Nanobody variants against a bacterial DUF3515 family protein

The starting design is a 122-residue nanobody (VHH) that sits on a bacterial DUF3515 family protein using framework residues as well as all three CDR loops. Every structure and outcome here is computed, and none is measured in an experiment.

Target sequence: MESRPLRPLALLLTAVALGATACAGRVATVEAAPDAANPECAPAMVAMPDALGDAALRPTDSQATAVWGDPAAVVLRCGVPVPGPTTDRCISVDGVDWVIRDEDENWRIVTYGRDPAVEVLFGKDKASSDTVMVGLASAVAQIDADGGCVNLQDATPVG

Starting design: QVQLQESGGGLVQPGGSLRLSCAASGFTSSSEFEYWVRQAPGEGREWVSVILLSTGRTYYADSVKGRFTIARDNVKNTLYLLMDSLKSDDTAVYYCAARPPKPPSSRSTDHWGQGTQVTVSS

In silico complex, binder last:
């Protein structure tokens, strides 16, 4: 009767593996940034983490872009315009300075003091800002800094 | 001082293949990243492919995905770029680069080769 049953545990493992593979294979559509070809993006992009929290890194269809999660939770583009001086909130996390813009349902953050600049867009209910900024710090730091958050309210130097 | 030298460039017909080599000489320290960059006449440099040596993870420019392969021979301390299905748009000088590990707050110091010409023409 049950000559070669796949044990329930084996079927569950097989189903999980197939499901995970299918999700990981989806290519995300992202518009490349204007300076995506800048050679300084390459070390940063190859160093991107395999996951941000529970969101796994996905393939993308454009140069110097990265997406975590399906549906997309975090979208990164290397090579966006470098921010000039701004009154927007600027914070430092693990040696990386970010200009932060509140966009209703999303955070948009852009590195400050790095050329090329890196932009990250993420859903407020999909990823925490700490998870994103801490998780990306070592990769983004591959692009050298020249200056940092410089306003009077933030007078503590960041190296 | 690390010296990088590319070789293997040349003239090839569309659809052809080449293997570029990047040999290191001098003081051979560990690299963290090694990569290929190209520059077509009148254009800026653009990255082609990169490898993170600690993990073997690779990334490719969208224009070369599926056609080019970056590889490293750790015994010979040589980086390769295997180029297949070459197109006229691949015509450029190809440079290799190596980035040693650095403290997080230090500036990067990349080593660059002098370049090798690849020409794809009918």
């Amino acid at each position: 009767m049950e000559s070669r049953p796949l044990r329930p545990l084996a079927l569950l493992l097989t189903a999980v593996a197939l499901g995970a593979t299918a999700c990981a294979g989806r290519v995300a559509t992202v518009e490349a940034a204007p300076d995506a070809a800048n050679p300084e993006c390459a070390p940063a992009m190859v160093a991107m983490p395999d996951a941000l929290g529970d969101a796994a890194l996905r393939p993308t269809d454009s140069q110097a872009t990265a997406v975590w999660g399906d549906p997309a939770a975090v979208v990164l583009r290397c090579g966006v315009p470098v921010p000039g001086p701004t009154t927007d909130r600027c914070i430092s996390v693990d040696g990386v300075d970010w200009v932060i813009r509140d966009e209703d349902e999303n955070w948009r953050i852009v590195t400050y003091g790095r050329d090329p600049a890196v932009e990250v867009l993420f859903g407020k209910d999909k990823a925490s800002s700490d998870t994103v900024m801490v998780g990306l710090a070592s990769a983004v730091a591959q692009i050298d800094a020249d200056g940092g958050c410089v306003n009077l309210q933030d007078a503590t130097p960041v190296g | 001082q690390v010296q990088l030298q590319e070789s293997g460039g040349g003239l090839v017909q569309p659809g052809g293949s080449l293997r570029l080599s990047c040999a290191a000489s001098g003081f051979t320290s560990s690299s963290e990243f090694e990569y290929w960059v190209r520059q077509a006449p009148g254009e800026g440099r653009e990255w082609v492919s990169v490898i993170l040596l600690s993990t073997g993870r690779t990334y490719y420019a969208d224009s070369v995905k599926g056609r080019f392969t970056i590889a490293r021979d750790n015994v010979k301390n040589t980086l390769y770029l295997l180029m297949d299905s070459l197109k006229s748009d691949d015509t450029a000088v190809y440079y290799c680069a190596a980035r040693p590990p650095k403290p997080p707050s230090s500036r990067s110091t990349d080593h660059w080769g002098q370049g090798t010409q690849v020409t794809v023409s009918s």

Numbering is sequential along each chain and follows no antibody scheme. Binder Phe33, Val37, Trp47, Val50, Leu52 and Tyr59 cover a nonpolar helical face of the target formed by Pro39, Ala42, Pro43, Val46 and Ala47. Around it, binder Arg57 pairs with target Asp50 and binder Arg99 with target Glu40, while the later part of CDR3 meets the target loop at Asp144 and Ala145. Each design below is compared with its parent, the best design up to that point.

Design 1. Arg99→Ser edits a CDR3 residue that forms a salt bridge with target Glu40, rests on Pro43 and hydrogen-bonds to the backbone of Gln142. The edit is predicted to be strongly deleterious. The nanobody no longer has a reliable placement, probably because serine has neither the reach nor the charge to link these parts of the target.

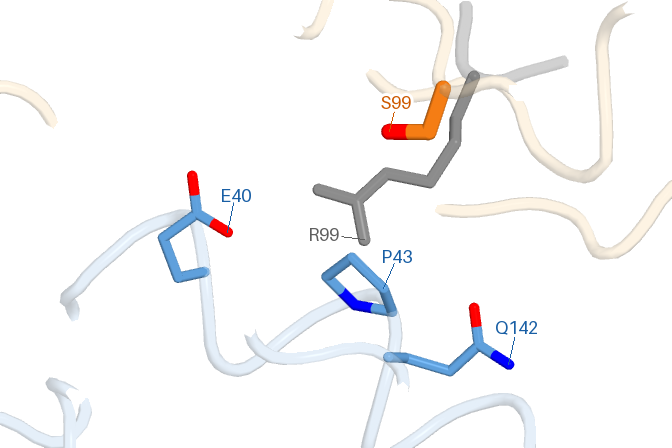
Arg99→Ser, with the old side chain in gray, the new one in orange and target Glu40, Pro43 and Gln142 in blue. Dashes in these pictures mark polar contacts in a single prediction; the discussion ignores those that don't recur across predictions.

Design 2. Arg99→Thr puts a small, branched side chain in place of the same arginine between target Glu40, Pro43 and Gln142. This design comes out far behind in the prediction. Its binding position is uncertain, and threonine's extra methyl group appears no substitute for a long, positively charged side chain.

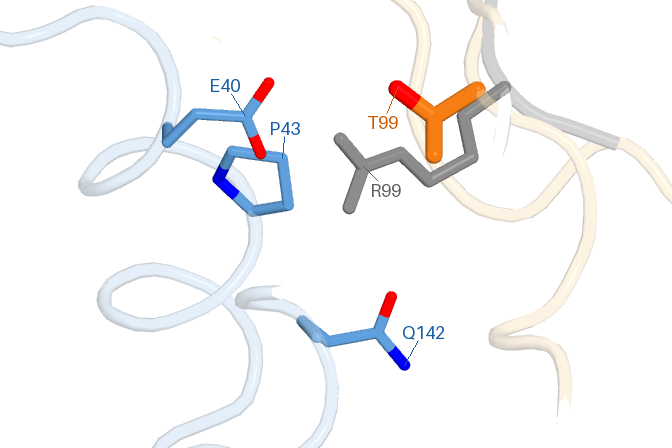
Arg99→Thr laid onto the parent's pose, with target Glu40, Pro43 and Gln142.

Design 3. Thr58→Gly removes the side chain of a CDR2 residue that only grazes target Val46. The edit is computed to be very unfavorable, and no dependable complex emerges. So slight a contact does not explain the loss. Glycine may loosen the strand that presents binder Arg57 and Tyr59 to the target.

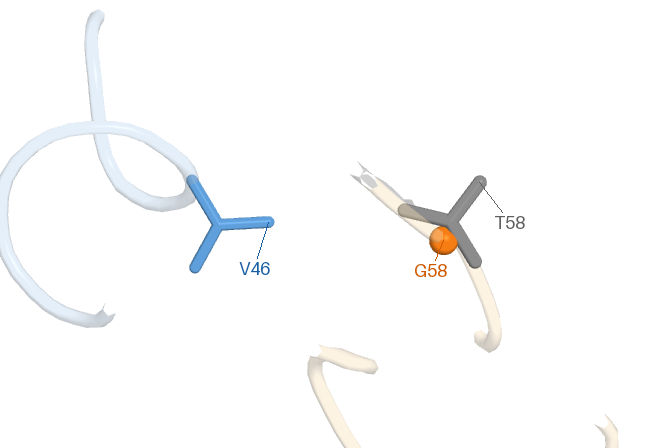
Thr58→Gly laid onto the parent's pose, with target Val46.

Design 4. Val50→Glu places an acid at a CDR2 position where valine lies against target Ala42 and Val46. It is predicted to be highly deleterious, leaving the new contacts undefined. A longer side chain probably fits this nonpolar spot poorly, and burying a charge would add to the cost.

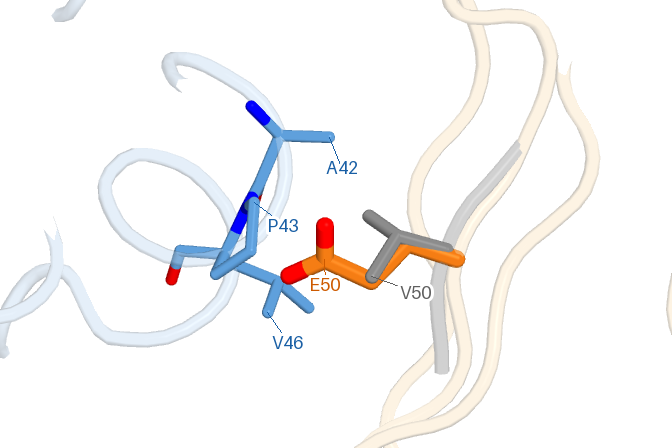
Val50→Glu laid onto the parent's pose, with target Ala42, Pro43 and Val46.

Design 5. Ser105→Gly edits a CDR3 residue that makes no consistent contact with the target. The edit is predicted to be beneficial, and this design becomes the parent. Gly105 has no lasting contact either, but binder Arg107 gains a salt bridge with target Asp146. Glycine allows backbone angles that other residues resist, so it may help the loop present that arginine.

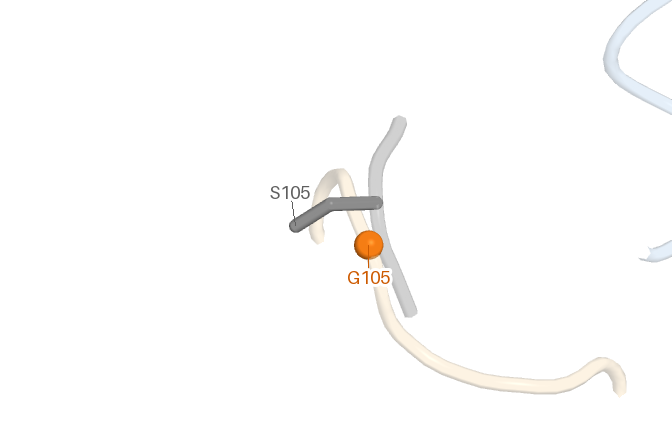
Ser105→Gly, with no target residue close enough to be drawn.

Design 6. Val50→Trp, made with Gly105 in place, swaps the valine on target Ala42 and Val46 for the largest aromatic side chain. The result is computed to be strongly unfavorable. No trustworthy arrangement of the two proteins is found, which suggests that the indole ring is too bulky for the space against the helix.

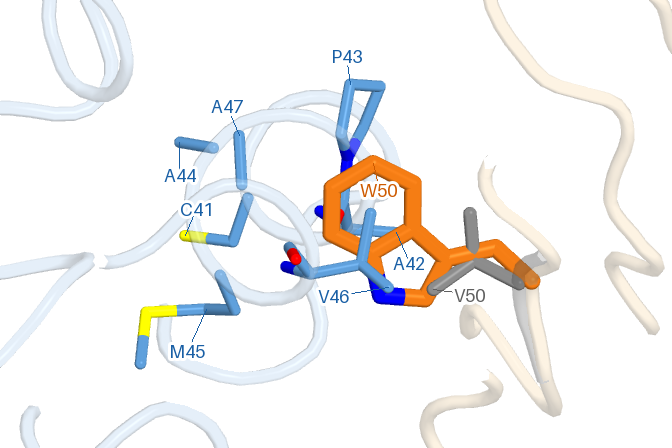
Val50→Trp laid onto the parent's pose, with the target stretch from Cys41 to Ala47.

Design 7. Arg99→Phe offers an uncharged ring where arginine engages target Glu40, Pro43 and Gln142. It falls far behind the parent in the prediction. Phe99 finds no steady partner, and binder Phe33, Trp47 and Arg107 lose their packing against target Ala47, Ala64 and Asp144, respectively. Binder Asp62 and Lys102 gain hydrogen bonds to the target backbone at Gln63 and Gln142, without making up the difference. Together with serine and threonine, this suggests that the position needs arginine's charge and hydrogen bonding as well as size.

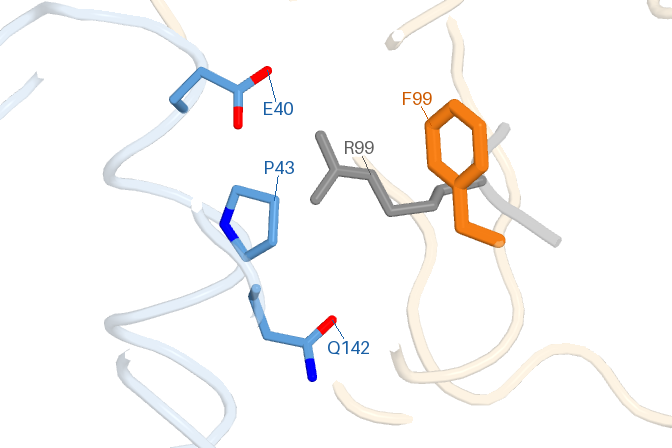
Arg99→Phe, with target Glu40, Pro43 and Gln142.

Design 8. Ser108→Arg lengthens a CDR3 residue that hydrogen-bonds to target Asp144 through both backbone and side chain. The edit is predicted to be neutral and is not carried forward. Arg108 keeps the backbone bond, forms a salt bridge with target Asp144, lies against Gln142 and Asp144, and bonds to the backbone of Ala141 and Gln142. However, binder Lys102 loses its salt bridge to target Asp144, and binder Arg107 loses those to Asp144 and Asp146. The new arginine seems to displace its neighbors from acids they already serve.

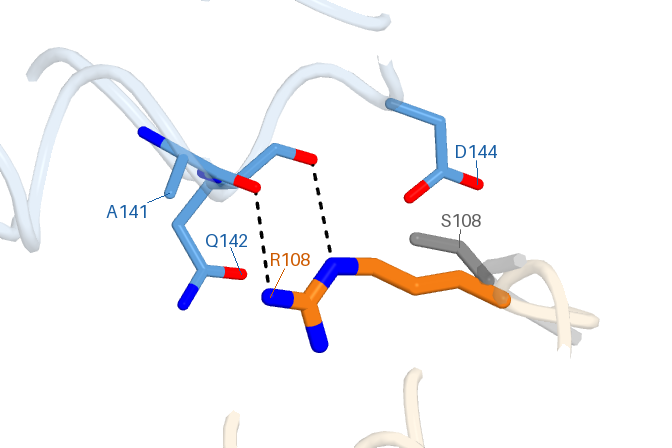
Ser108→Arg, with target Ala141, Gln142 and Asp144.

Design 9. Glu32→Pro alters a CDR1 residue in marginal contact with target Gln142. It is computed to be unfavorable by a wide margin. Pro32 has no persistent target contact, and binder Lys102 loses its salt bridge with target Asp144. That bridge also disappears in the neutral design 8, so the contacts alone explain little. Proline may distort the backbone next to binder Phe33.

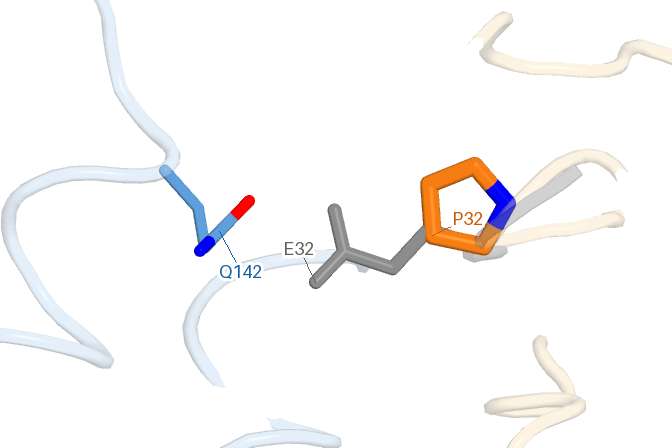
Glu32→Pro, with target Gln142.

Design 10. Tyr35→Asn replaces a CDR1 ring that rests on target Pro43 with a short amide. This design comes out far behind in the prediction, with no well-defined position on the target. Aromatic rings pack well against proline, and asparagine probably leaves that surface uncovered.

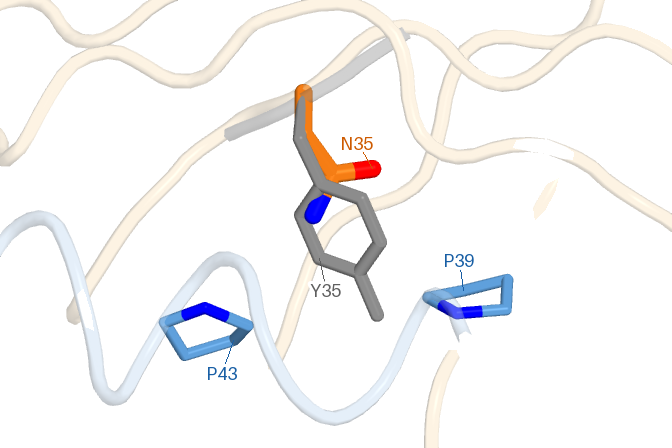
Tyr35→Asn laid onto the parent's pose, with target Pro39 and Pro43.

Design 11. Val50→Tyr brings a hydroxyl-bearing ring to the contact with target Ala42 and Val46. The edit is predicted to be severely deleterious. The complex cannot be modelled with confidence, and crowding is the likely cause, as with tryptophan.

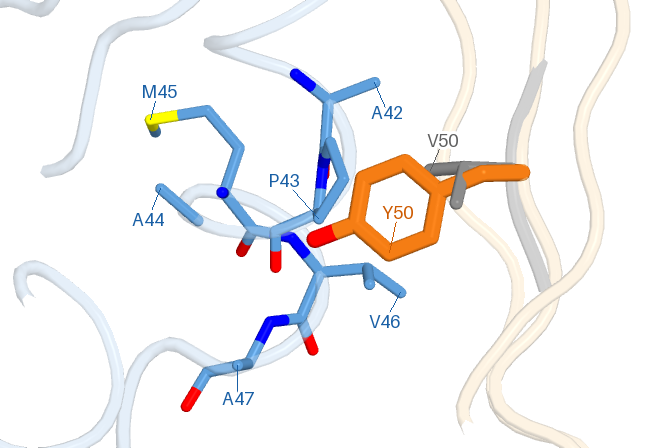
Val50→Tyr laid onto the parent's pose, with the target stretch from Ala42 to Ala47.

Design 12. Val50→Leu keeps an aliphatic side chain against target Ala42 and Val46 while adding one carbon. It is computed to be strongly unfavorable, and the nanobody's placement is again unreliable. Every replacement tried here is larger than valine, so the position appears to be limited by size and shape even when the chemistry matches.

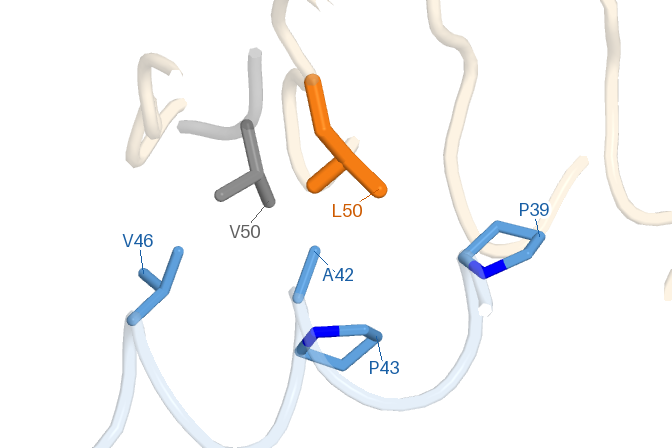
Val50→Leu, with target Pro39, Ala42, Pro43 and Val46.

Design 13. Tyr35→Lys exchanges the ring on target Pro43 for a flexible, positively charged chain. The prediction puts it far behind the parent and gives no dependable contacts. Like asparagine, lysine lacks a flat face to lay on the proline, and its charge may be hard to bury there.

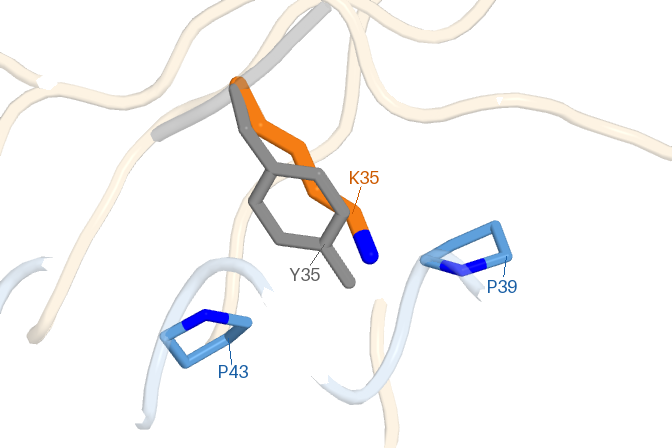
Tyr35→Lys laid onto the parent's pose, with target Pro39 and Pro43.

Design 14. Arg107→Ser shortens the CDR3 residue that lies along target Asp144, forms salt bridges with Asp144 and Asp146, and hydrogen-bonds to the backbone of Ala145. The edit is predicted to be strongly deleterious. Ser107 merely brushes Asp144. The combined loss of charge pairing, packing and the backbone bond probably accounts for the drop.

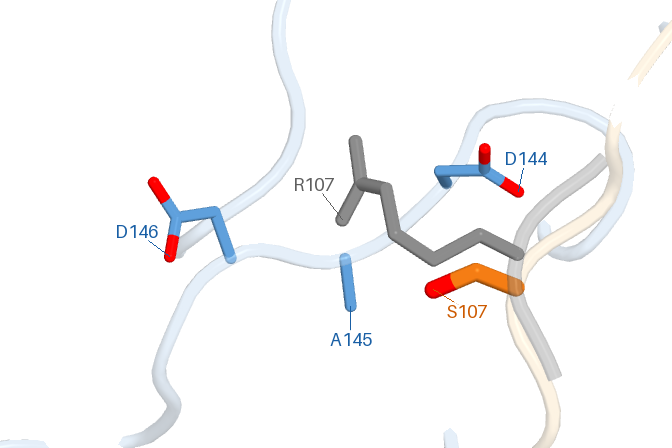
Arg107→Ser, with target Asp144, Ala145 and Asp146.

Design 15. Phe33→Ile puts a smaller, branched side chain at a CDR1 position touching target Pro43, Val46, Ala47 and Gln142. This design comes out ahead in the prediction and becomes the parent. Ile33 contacts only Pro43 and Val46. Binder Arg99 gains a hydrogen bond to the side chain of target Gln142, while binder Tyr59 loses one to the backbone of target Thr65. Isoleucine may preserve the useful nonpolar packing while leaving Gln142 room to meet the arginine.

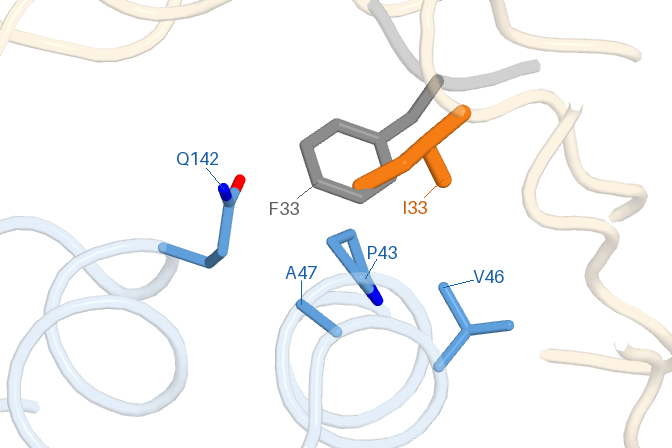
Phe33→Ile, with target Pro43, Val46, Ala47 and Gln142.

Design 16. Arg57→Tyr edits a CDR2 residue that leans on target Val46, hydrogen-bonds to the backbone of Val46 and Met48, and pairs with Asp50. The edit is computed to be very unfavorable, with no convincing placement on the target. Tyrosine probably cannot serve both the backbone carbonyls at the helix end and the nearby acid, as arginine's guanidinium group does.

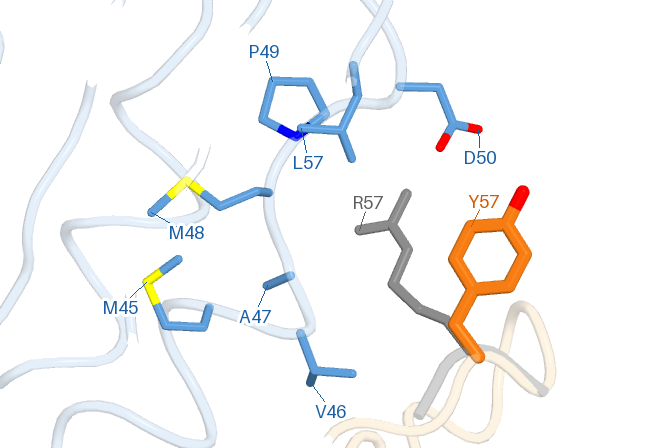
Arg57→Tyr laid onto the parent's pose, with target residues including Val46, Met48 and Asp50.

The best design overall is design 15, which carries Ser105→Gly and Phe33→Ile. It comes out far ahead of the starting design in the prediction, and its interface is modelled with confidence.

Final design: QVQLQESGGGLVQPGGSLRLSCAASGFTSSSEIEYWVRQAPGEGREWVSVILLSTGRTYYADSVKGRFTIARDNVKNTLYLLMDSLKSDDTAVYYCAARPPKPPGSRSTDHWGQGTQVTVSS

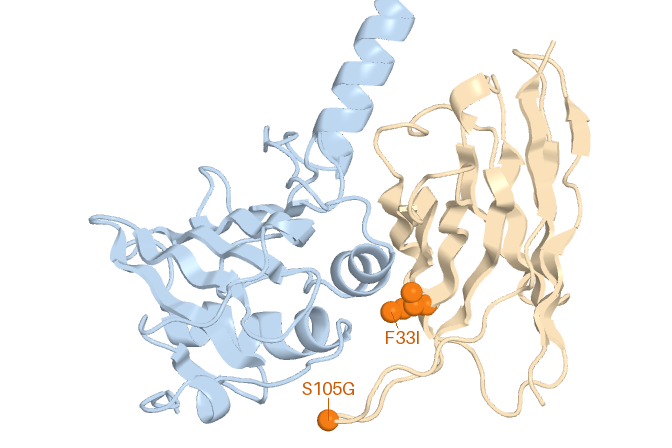
The whole final complex, with the target in pale blue, the binder in pale orange and the side chains that differ from the start as orange spheres.

The predictions favor a closely fitted nonpolar surface over target Pro39, Ala42, Pro43 and Val46. On the binder, that means valine at position 50, tyrosine at 35 and isoleucine in preference to phenylalanine at 33. Binder Val37, Trp47, Leu52 and Tyr59 complete this surface in the model, though no edit tests them.

Around that surface, the predictions favor arginines that reach both an acid and the target backbone: binder Arg57 at target Asp50, Arg99 at Glu40, and Arg107 at Asp144 and Asp146. Glycine is favored over serine at binder position 105, while another arginine at 108 brings no net gain. The edits to avoid are those that enlarge Val50, put asparagine or lysine in place of Tyr35, or remove any of the three arginines. Glycine at 58 and proline at 32 are also strongly disfavored, even though those binder positions hardly contact the target.